# Designing a nanobody against a Parcubacteria HEPN domain-containing protein

The target is a HEPN domain-containing protein from the Parcubacteria group.

Target sequence: MSDKFLPKELVTEEWFKKAYDDELNAKSILKHKDGTPGGACFLAQQMAEKLFKAVLVFKEGRFPKIHNVVKLLKLIIKTDIDFKELEEEAVILNDFYITSRYPDDMQEFSWQDAEEAFDAAEKIKKFVFKKLKK

Starting nanobody, numbered sequentially rather than by an antibody scheme: QVQLVESGGGLVQAGGSLRLSCAASGFDGPGIGYYWYRQAPGKEREWVAAISLYLGITRYADSVKGRFTISRDNAKNTVYLQMNSLKPEDTAVYYCNVIVIWGGGGYTNYWGQGTQVTVSA

Structure prediction before any mutation:
Amino acid sequence: MSDKFLPKELVTEEWFKKAYDDELNAKSILKHKDGTPGGACFLAQQMAEKLFKAVLVFKEGRFPKIHNVVKLLKLIIKTDIDFKELEEEAVILNDFYITSRYPDDMQEFSWQDAEEAFDAAEKIKKFVFKKLKK
Amino acid sequence: QVQLVESGGGLVQAGGSLRLSCAASGFDGPGIGYYWYRQAPGKEREWVAAISLYLGITRYADSVKGRFTISRDNAKNTVYLQMNSLKPEDTAVYYCNVIVIWGGGGYTNYWGQGTQVTVSA
């Protein structure tokens, strides 16, 4: 029953599901302001990381254990140059990931930062699905 | 809580067409894969078609390739089976099945109650 798809296709779908969960949580925080802007920024970065891992599993059958979305994107660009379109978005989100992990030296995030992060992640999502959906 | 409701079955002459629908409700997100199965009288249930949720990858049993098309509407959580060039051997109860994949790799299967398709000679 579940074996009608290739294993890499199933793992790709699992990564998309995980990214979808991050998207829903980030949307809720942004809509209701019932979390923190930093939390929304982190979820947006996590969403993009999972989307890029889904692309790598789909194209190559595996993904590296890397959290840096700029590095993940560089790996994808090696086999699909069109993904260069996402370089700015990856940089934006990577900066949120680095600064959100260590509270002792981080700048406070605004709701405008959170909206920017989420918009970057949404652009990545739209691009990924356009490239991979048939 | 999860419900799958099939519709669109009926009686049709050989060579005709039917479109089956499966409306899904009661879970927080789309399933990961949608499947159609069928069971003719006195036979085991057999797989017919599958579509993956996010990528839309389609697969078909050899007996229906070129005649049946699976599709879905993500916004409505609905999957369709367009059946063309129907043959008497397509007569069966058609079941919708959805698979939801959990974190950690577990699966949950949900089944509809089925819709009868009868193809007369």

Every structure and binding outcome here is a computed prediction, with no experimental measurement behind it.

## The CDR2 loop

If the starting design, our first parent, acquires aspartate in place of Arg59, which way does predicted binding move? Sharply downward. In the parent, this CDR2 arginine lies against the target's Phe5 and forms a salt bridge with its Glu9. The candidate has no reliable pose, so its contacts are unknown, but a negative charge placed near Glu9 plausibly repels it. Arg59 stays.

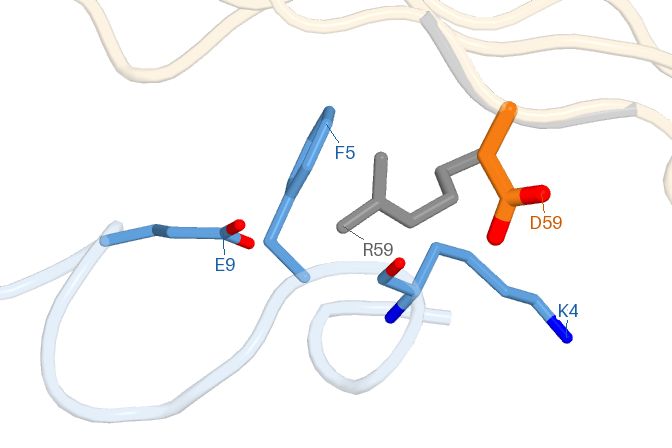
Aspartate in place of Arg59, laid onto the parent's pose near the target's Lys4, Phe5 and Glu9, with the old side chain gray, the new one orange and target residues blue. The close-ups each come from a single predicted structure, whose polar contacts are dashed; only those that persist from model to model count as bonds in the text.

Does isoleucine in place of Ala50 reduce the binder's predicted hold on the target? Yes, the hold is reduced. The small CDR2 alanine rests against the target's Phe5, whereas the candidate settles into no dependable pose. Isoleucine is hydrophobic too, so the likely trouble is too little room for a larger, branched side chain. The parent is unchanged.

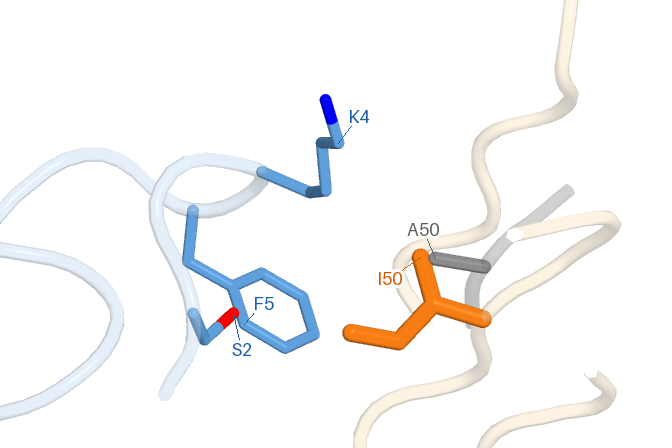
Isoleucine in place of Ala50, with the target's Ser2, Lys4 and Phe5.

Which word fits predicted binding with valine in place of Leu53, stronger or weaker? Stronger, by a wide margin. Both residues use their backbone to hydrogen-bond with the target's Glu13, so the contacts do not explain the gain. The shorter, beta-branched valine may help CDR2 hold a suitable shape, though that is conjecture. This candidate becomes the parent.

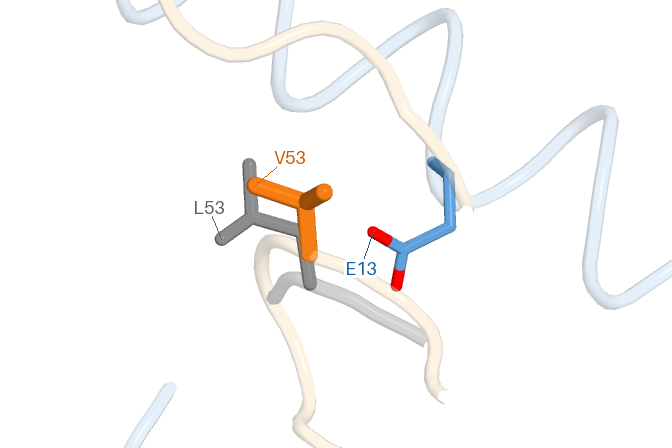
Valine in place of Leu53, with the target's Glu13.

## Around the target's Leu10, Glu13 and Glu14

Would arginine in place of Tyr107 strengthen the binder's modelled grip? Yes, it strengthens it. The CDR3 tyrosine lies against the target's Glu14 and hydrogen-bonds to it. Arginine still lies there, but forms a salt bridge and also reaches the target's Leu10. It probably suits the spot because its charged tip complements the acid while its long stem covers a hydrophobic neighbor. Arg107 is carried forward.

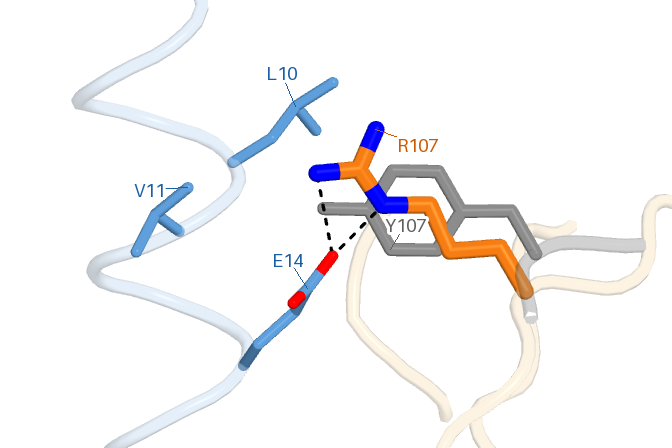
Arginine in place of Tyr107, with the target's Leu10, Val11 and Glu14.

Do alanine in place of Gly33, threonine in place of Ser52 and leucine in place of Ile101 together weaken or strengthen the predicted association? They strengthen it. In CDR1, Gly33 has no lasting contact, while alanine grazes the target's Phe5 and Leu10. Thr52 keeps the serine's packing against the target's Phe5 and Glu13 but lacks its hydrogen bond to Glu13. In CDR3, Leu101 retains contact with the target's Glu14 and adds Lys17. A snugger fit may be responsible, but no single substitution can take the credit. All three enter the parent.

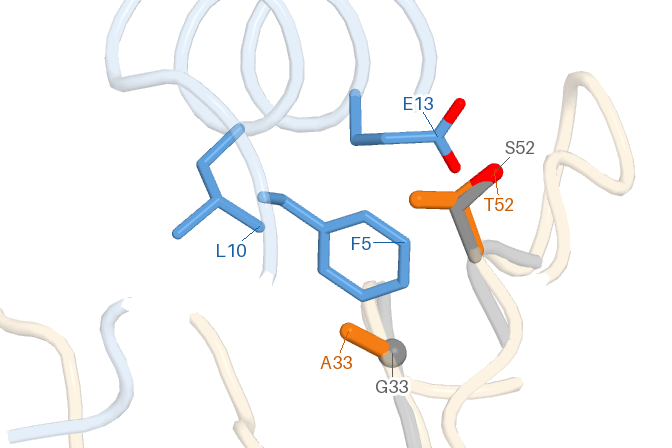
Threonine in place of Ser52 and alanine in place of Gly33, with the target's Phe5, Leu10 and Glu13.

## CDR1 and CDR2 near the target's Tyr20

Suppose the parent takes serine in place of Gly29: where does computed binding go? Essentially nowhere. The CDR1 glycine only brushes the target's Tyr20, and serine sits more fully against it. The binder's Tyr37 and Trp111 also pick up the target's Met1. These extra contacts bring no clear benefit, perhaps because they lie at the margins of the site, and the parent keeps Gly29.

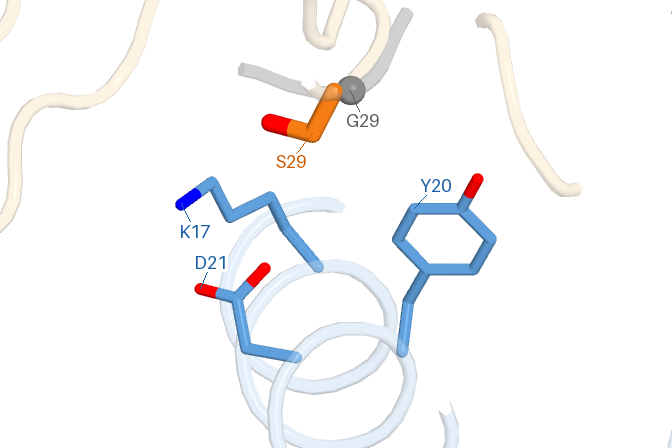
Serine in place of Gly29, with the target's Lys17, Tyr20 and Asp21.

Is the predicted hold loosened by combining serine in place of Gly29, glycine in place of Pro30 and tyrosine in place of Asn109? No, it is about the same. Ser29 lies against the target's Tyr20 and now hydrogen-bonds to its Lys17, while Gly30 gives up the proline's contact with Tyr20. Binder position 109 makes no persistent contact with either side chain. The gain and loss may cancel, or neither may matter much. None of these substitutions is kept.

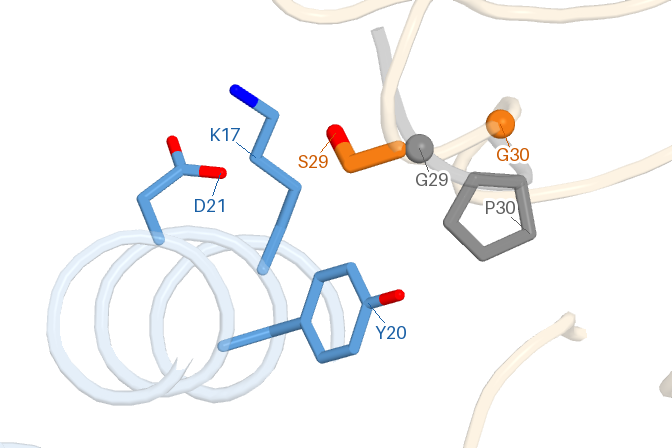
Serine in place of Gly29 and glycine in place of Pro30, with the target's Lys17, Tyr20 and Asp21.

With histidine in place of Tyr54, phenylalanine in place of Ile57 and glutamate in place of Arg59, is predicted binding stronger or weaker? Weaker. The parent's Tyr54 spreads across the target's Glu13, Phe16, Lys17, Tyr20 and Phe129. The smaller histidine keeps the backbone hydrogen bond to Glu13 and adds another, but lets go of Lys17 and Tyr20. Phe57 stays on the target's Glu9 and trades Phe5 for Phe58 and Lys134. Glu59 loses Phe5 and the Glu9 salt bridge, instead touching the target's Leu6 and hydrogen-bonding to its backbone.

The whole binder shifts: its Tyr35 and Trp47 leave the target's Lys4, and its Ala50 leaves Phe5, although new contacts form nearby. An acid at position 59 is again a suspect, but the three substitutions cannot be separated. The parent stands.

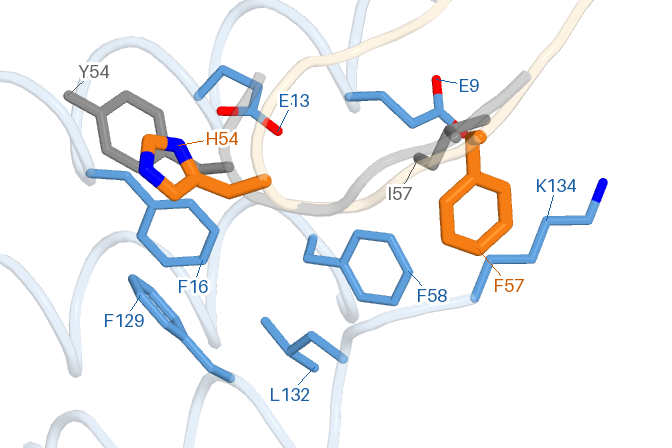
Histidine in place of Tyr54 and phenylalanine in place of Ile57, with target residues including Glu9, Glu13, Phe16, Phe58 and Phe129.

Would alanine in place of Gly29 tighten the computed grip? No, binding stays roughly where it was. Glycine skims the target's Tyr20, and alanine extends this faint contact to Lys17 and Asp21. A methyl group here probably buries too little surface to matter, and it is not adopted.

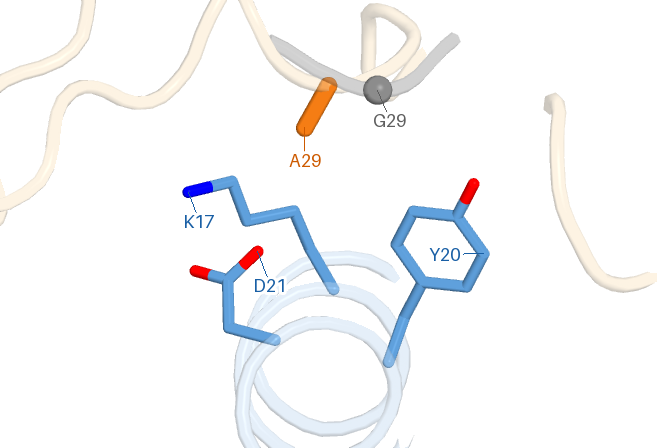
Alanine in place of Gly29, with the target's Lys17, Tyr20 and Asp21.

Does tryptophan in place of Tyr54 weaken or strengthen the modelled association? It does neither. Tryptophan covers the same target residues, Glu13, Phe16, Lys17, Tyr20 and Phe129, and preserves the backbone hydrogen bond to Glu13. Elsewhere, the binder's Thr52 gains a hydrogen bond to Glu13 and its Leu101 reaches the target's Lys18. Either large aromatic ring seems adequate for this patch, so Tyr54 remains.

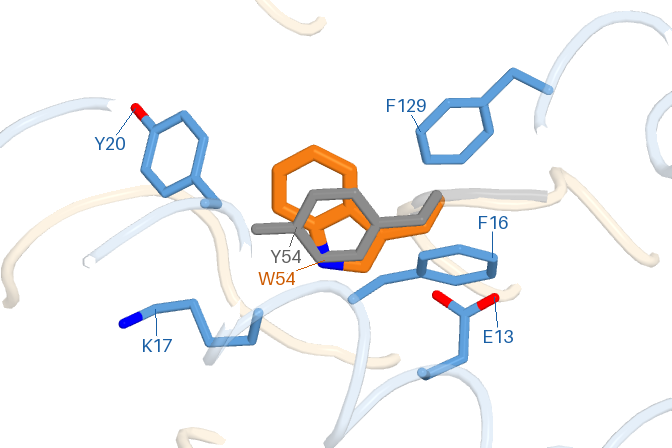
Tryptophan in place of Tyr54, with the target's Glu13, Phe16, Lys17, Tyr20 and Phe129.

If the parent receives tyrosine in place of Gly29, glutamine in place of Tyr54 and tyrosine in place of Leu55, in which direction does predicted binding move? Steeply downward. In the parent, Gly29 hardly meets the target and Tyr54 covers a broad patch. Leu55 nestles among the target's hydrophobic Phe16, Phe58, Phe129 and Leu132, with its backbone hydrogen-bonded to Glu13. The candidate yields no trustworthy pose. Removing the ring at 54 and crowding the site at 55 are both plausible causes, and the bulk at 29 cannot be excluded. All three are discarded.

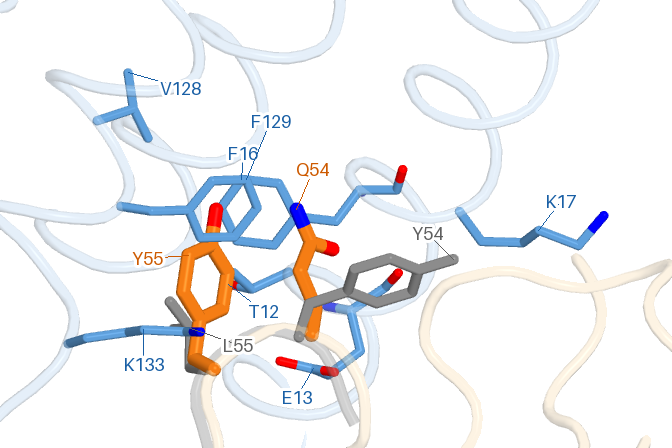
Tyrosine in place of Leu55 and glutamine in place of Tyr54, laid onto the parent's pose near target residues including Glu13, Phe16, Lys17 and Phe129.

## The target's N-terminal segment and the rim of the site

Does leucine in place of Tyr35 lessen the predicted hold? No, the hold is largely unaffected. The CDR1 tyrosine lies against the target's Ser2, Lys4 and Phe5, whereas leucine only grazes Met1 and Lys4. The binder's Ile57 also slips off Phe5. Since so much contact goes at no clear cost, this ring may contribute less than its position suggests. The parent retains Tyr35.

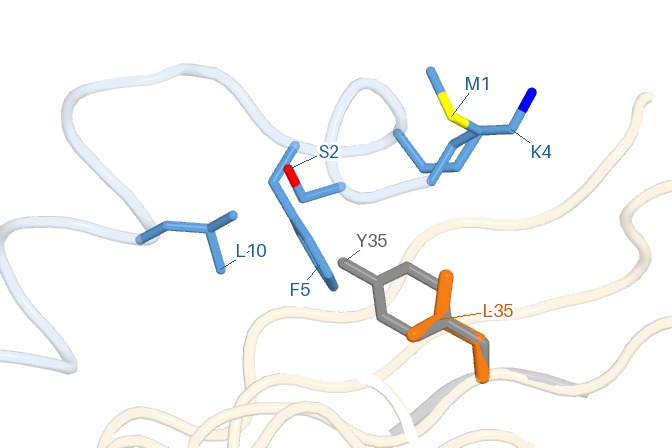
Leucine in place of Tyr35, with the target's Met1, Ser2, Lys4, Phe5 and Leu10.

Is computed binding stronger or weaker with leucine in place of Arg59? Neither; it is about equal. Leucine gives up the salt bridge to the target's Glu9, but stays against Phe5 and adds Lys4. The bridge therefore looks dispensable when a hydrophobic side chain takes over. This suggests that the earlier aspartate fails through its charge or poor packing more than through the missing bridge. Arg59 is retained.

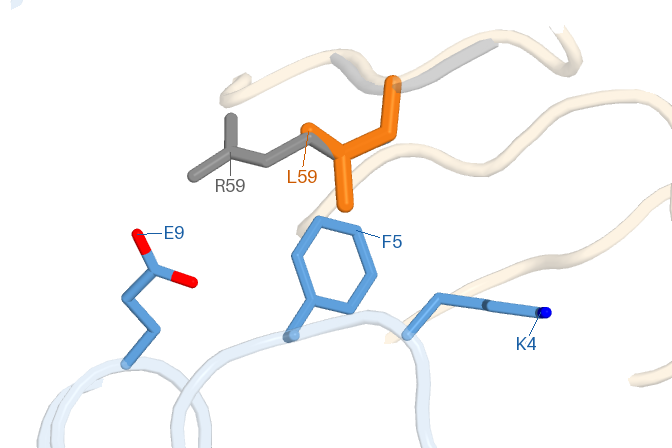
Leucine in place of Arg59, with the target's Lys4, Phe5 and Glu9.

Would phenylalanine in place of Ala50 improve the predicted grip? No, it weakens it greatly. Alanine touches the target's Phe5, but the new ring finds no stable contact at all. The binder's Tyr35 loses the target's Lys4 and Phe5, and its Pro30 loses Tyr20, while its Ile32 and Ile99 pick up Leu10. As with isoleucine, the likely explanation is that extra bulk keeps the surfaces from seating together. Ala50 stays.

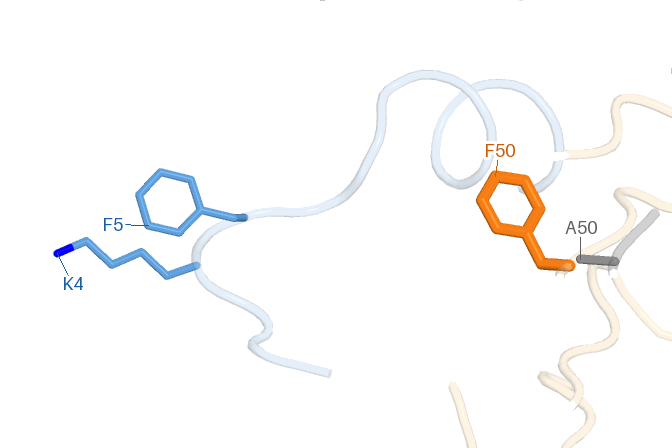
Phenylalanine in place of Ala50, with the target's Lys4 and Phe5.

Do lysine in place of Gly29, glycine in place of Pro30 and arginine in place of Ile51 weaken or strengthen the computed association? They do neither. Lys29 rests on the target's Tyr20, which glycine only skims, while Gly30 leaves that ring and brushes Lys17. Arg51, like the isoleucine, scarcely meets the target's Phe5. The binder's Asp28 gains a hydrogen bond to Tyr20, and its Trp111 reaches the target's Met1. Contacts at the rim appear interchangeable, and the parent is unchanged.

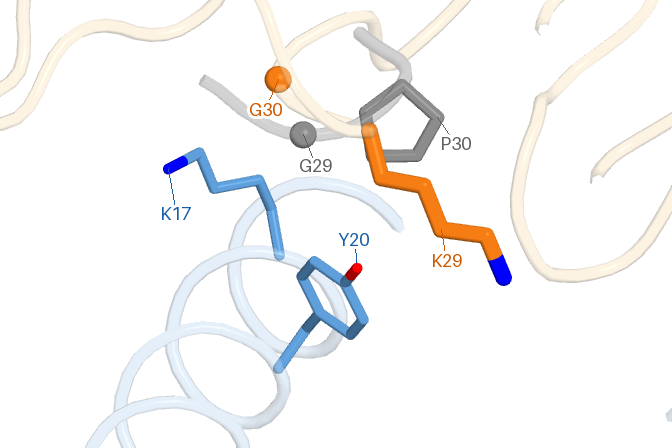
Lysine in place of Gly29 and glycine in place of Pro30, with the target's Lys17 and Tyr20.

Given valine in place of Ile51, which way does predicted binding move? It stays about flat. Both CDR2 residues make only glancing contact with the target's Phe5, so trimming a carbon probably changes little at the interface. Ile51 remains.

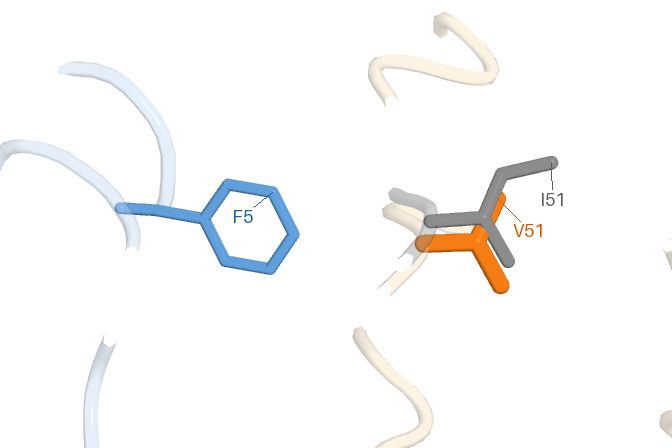
Valine in place of Ile51, with the target's Phe5.

## What this target wants from a binder

The best design carries Ala33, Thr52, Val53, Leu101 and Arg107. It has a confidently modelled interface and is predicted to bind far better than the starting nanobody.

Its sequence is: QVQLVESGGGLVQAGGSLRLSCAASGFDGPGIAYYWYRQAPGKEREWVAAITVYLGITRYADSVKGRFTISRDNAKNTVYLQMNSLKPEDTAVYYCNVIVLWGGGGRTNYWGQGTQVTVSA

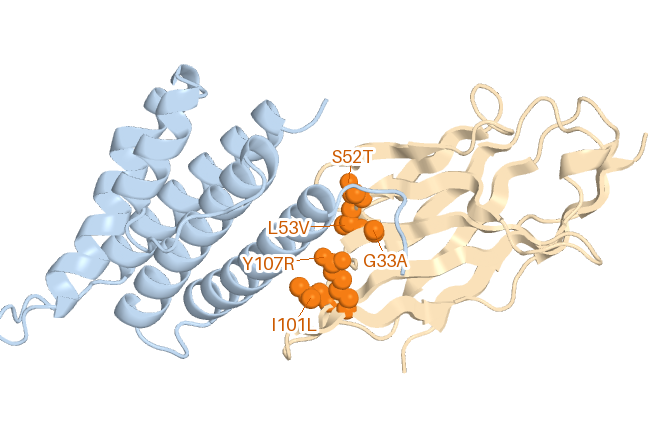
The whole final complex, with the target pale blue, the binder pale orange and side chains that differ from the start as orange spheres.

The predictions favor an interface carried mainly by CDR2, with the backbone of binder residues 53 to 55 hydrogen-bonded to the target's Glu13. Valine is strongly preferred to leucine at 53, for reasons the contacts leave open. Tyrosine or tryptophan suits position 54, across the target's Phe16, Lys17, Tyr20 and Phe129. Leu55 fits the adjoining hydrophobic cluster, though it is never varied alone.

Beside the target's Phe5, the predictions favor a small alanine at binder position 50 and either arginine or leucine at 59. In CDR3, they favor arginine at 107, paired with the target's Glu14. The binder's Ala33, Thr52 and Leu101 are supported only as a set.

The things to avoid, by these predictions, are bulk at binder position 50, an acid at 59, and probably changes that remove the large ring at 54 while enlarging its neighbors. Binder positions 29, 30, 35, 51 and 109 tolerate some substitutions without any clear gain, so added contacts at the rim are not enough to expect tighter binding.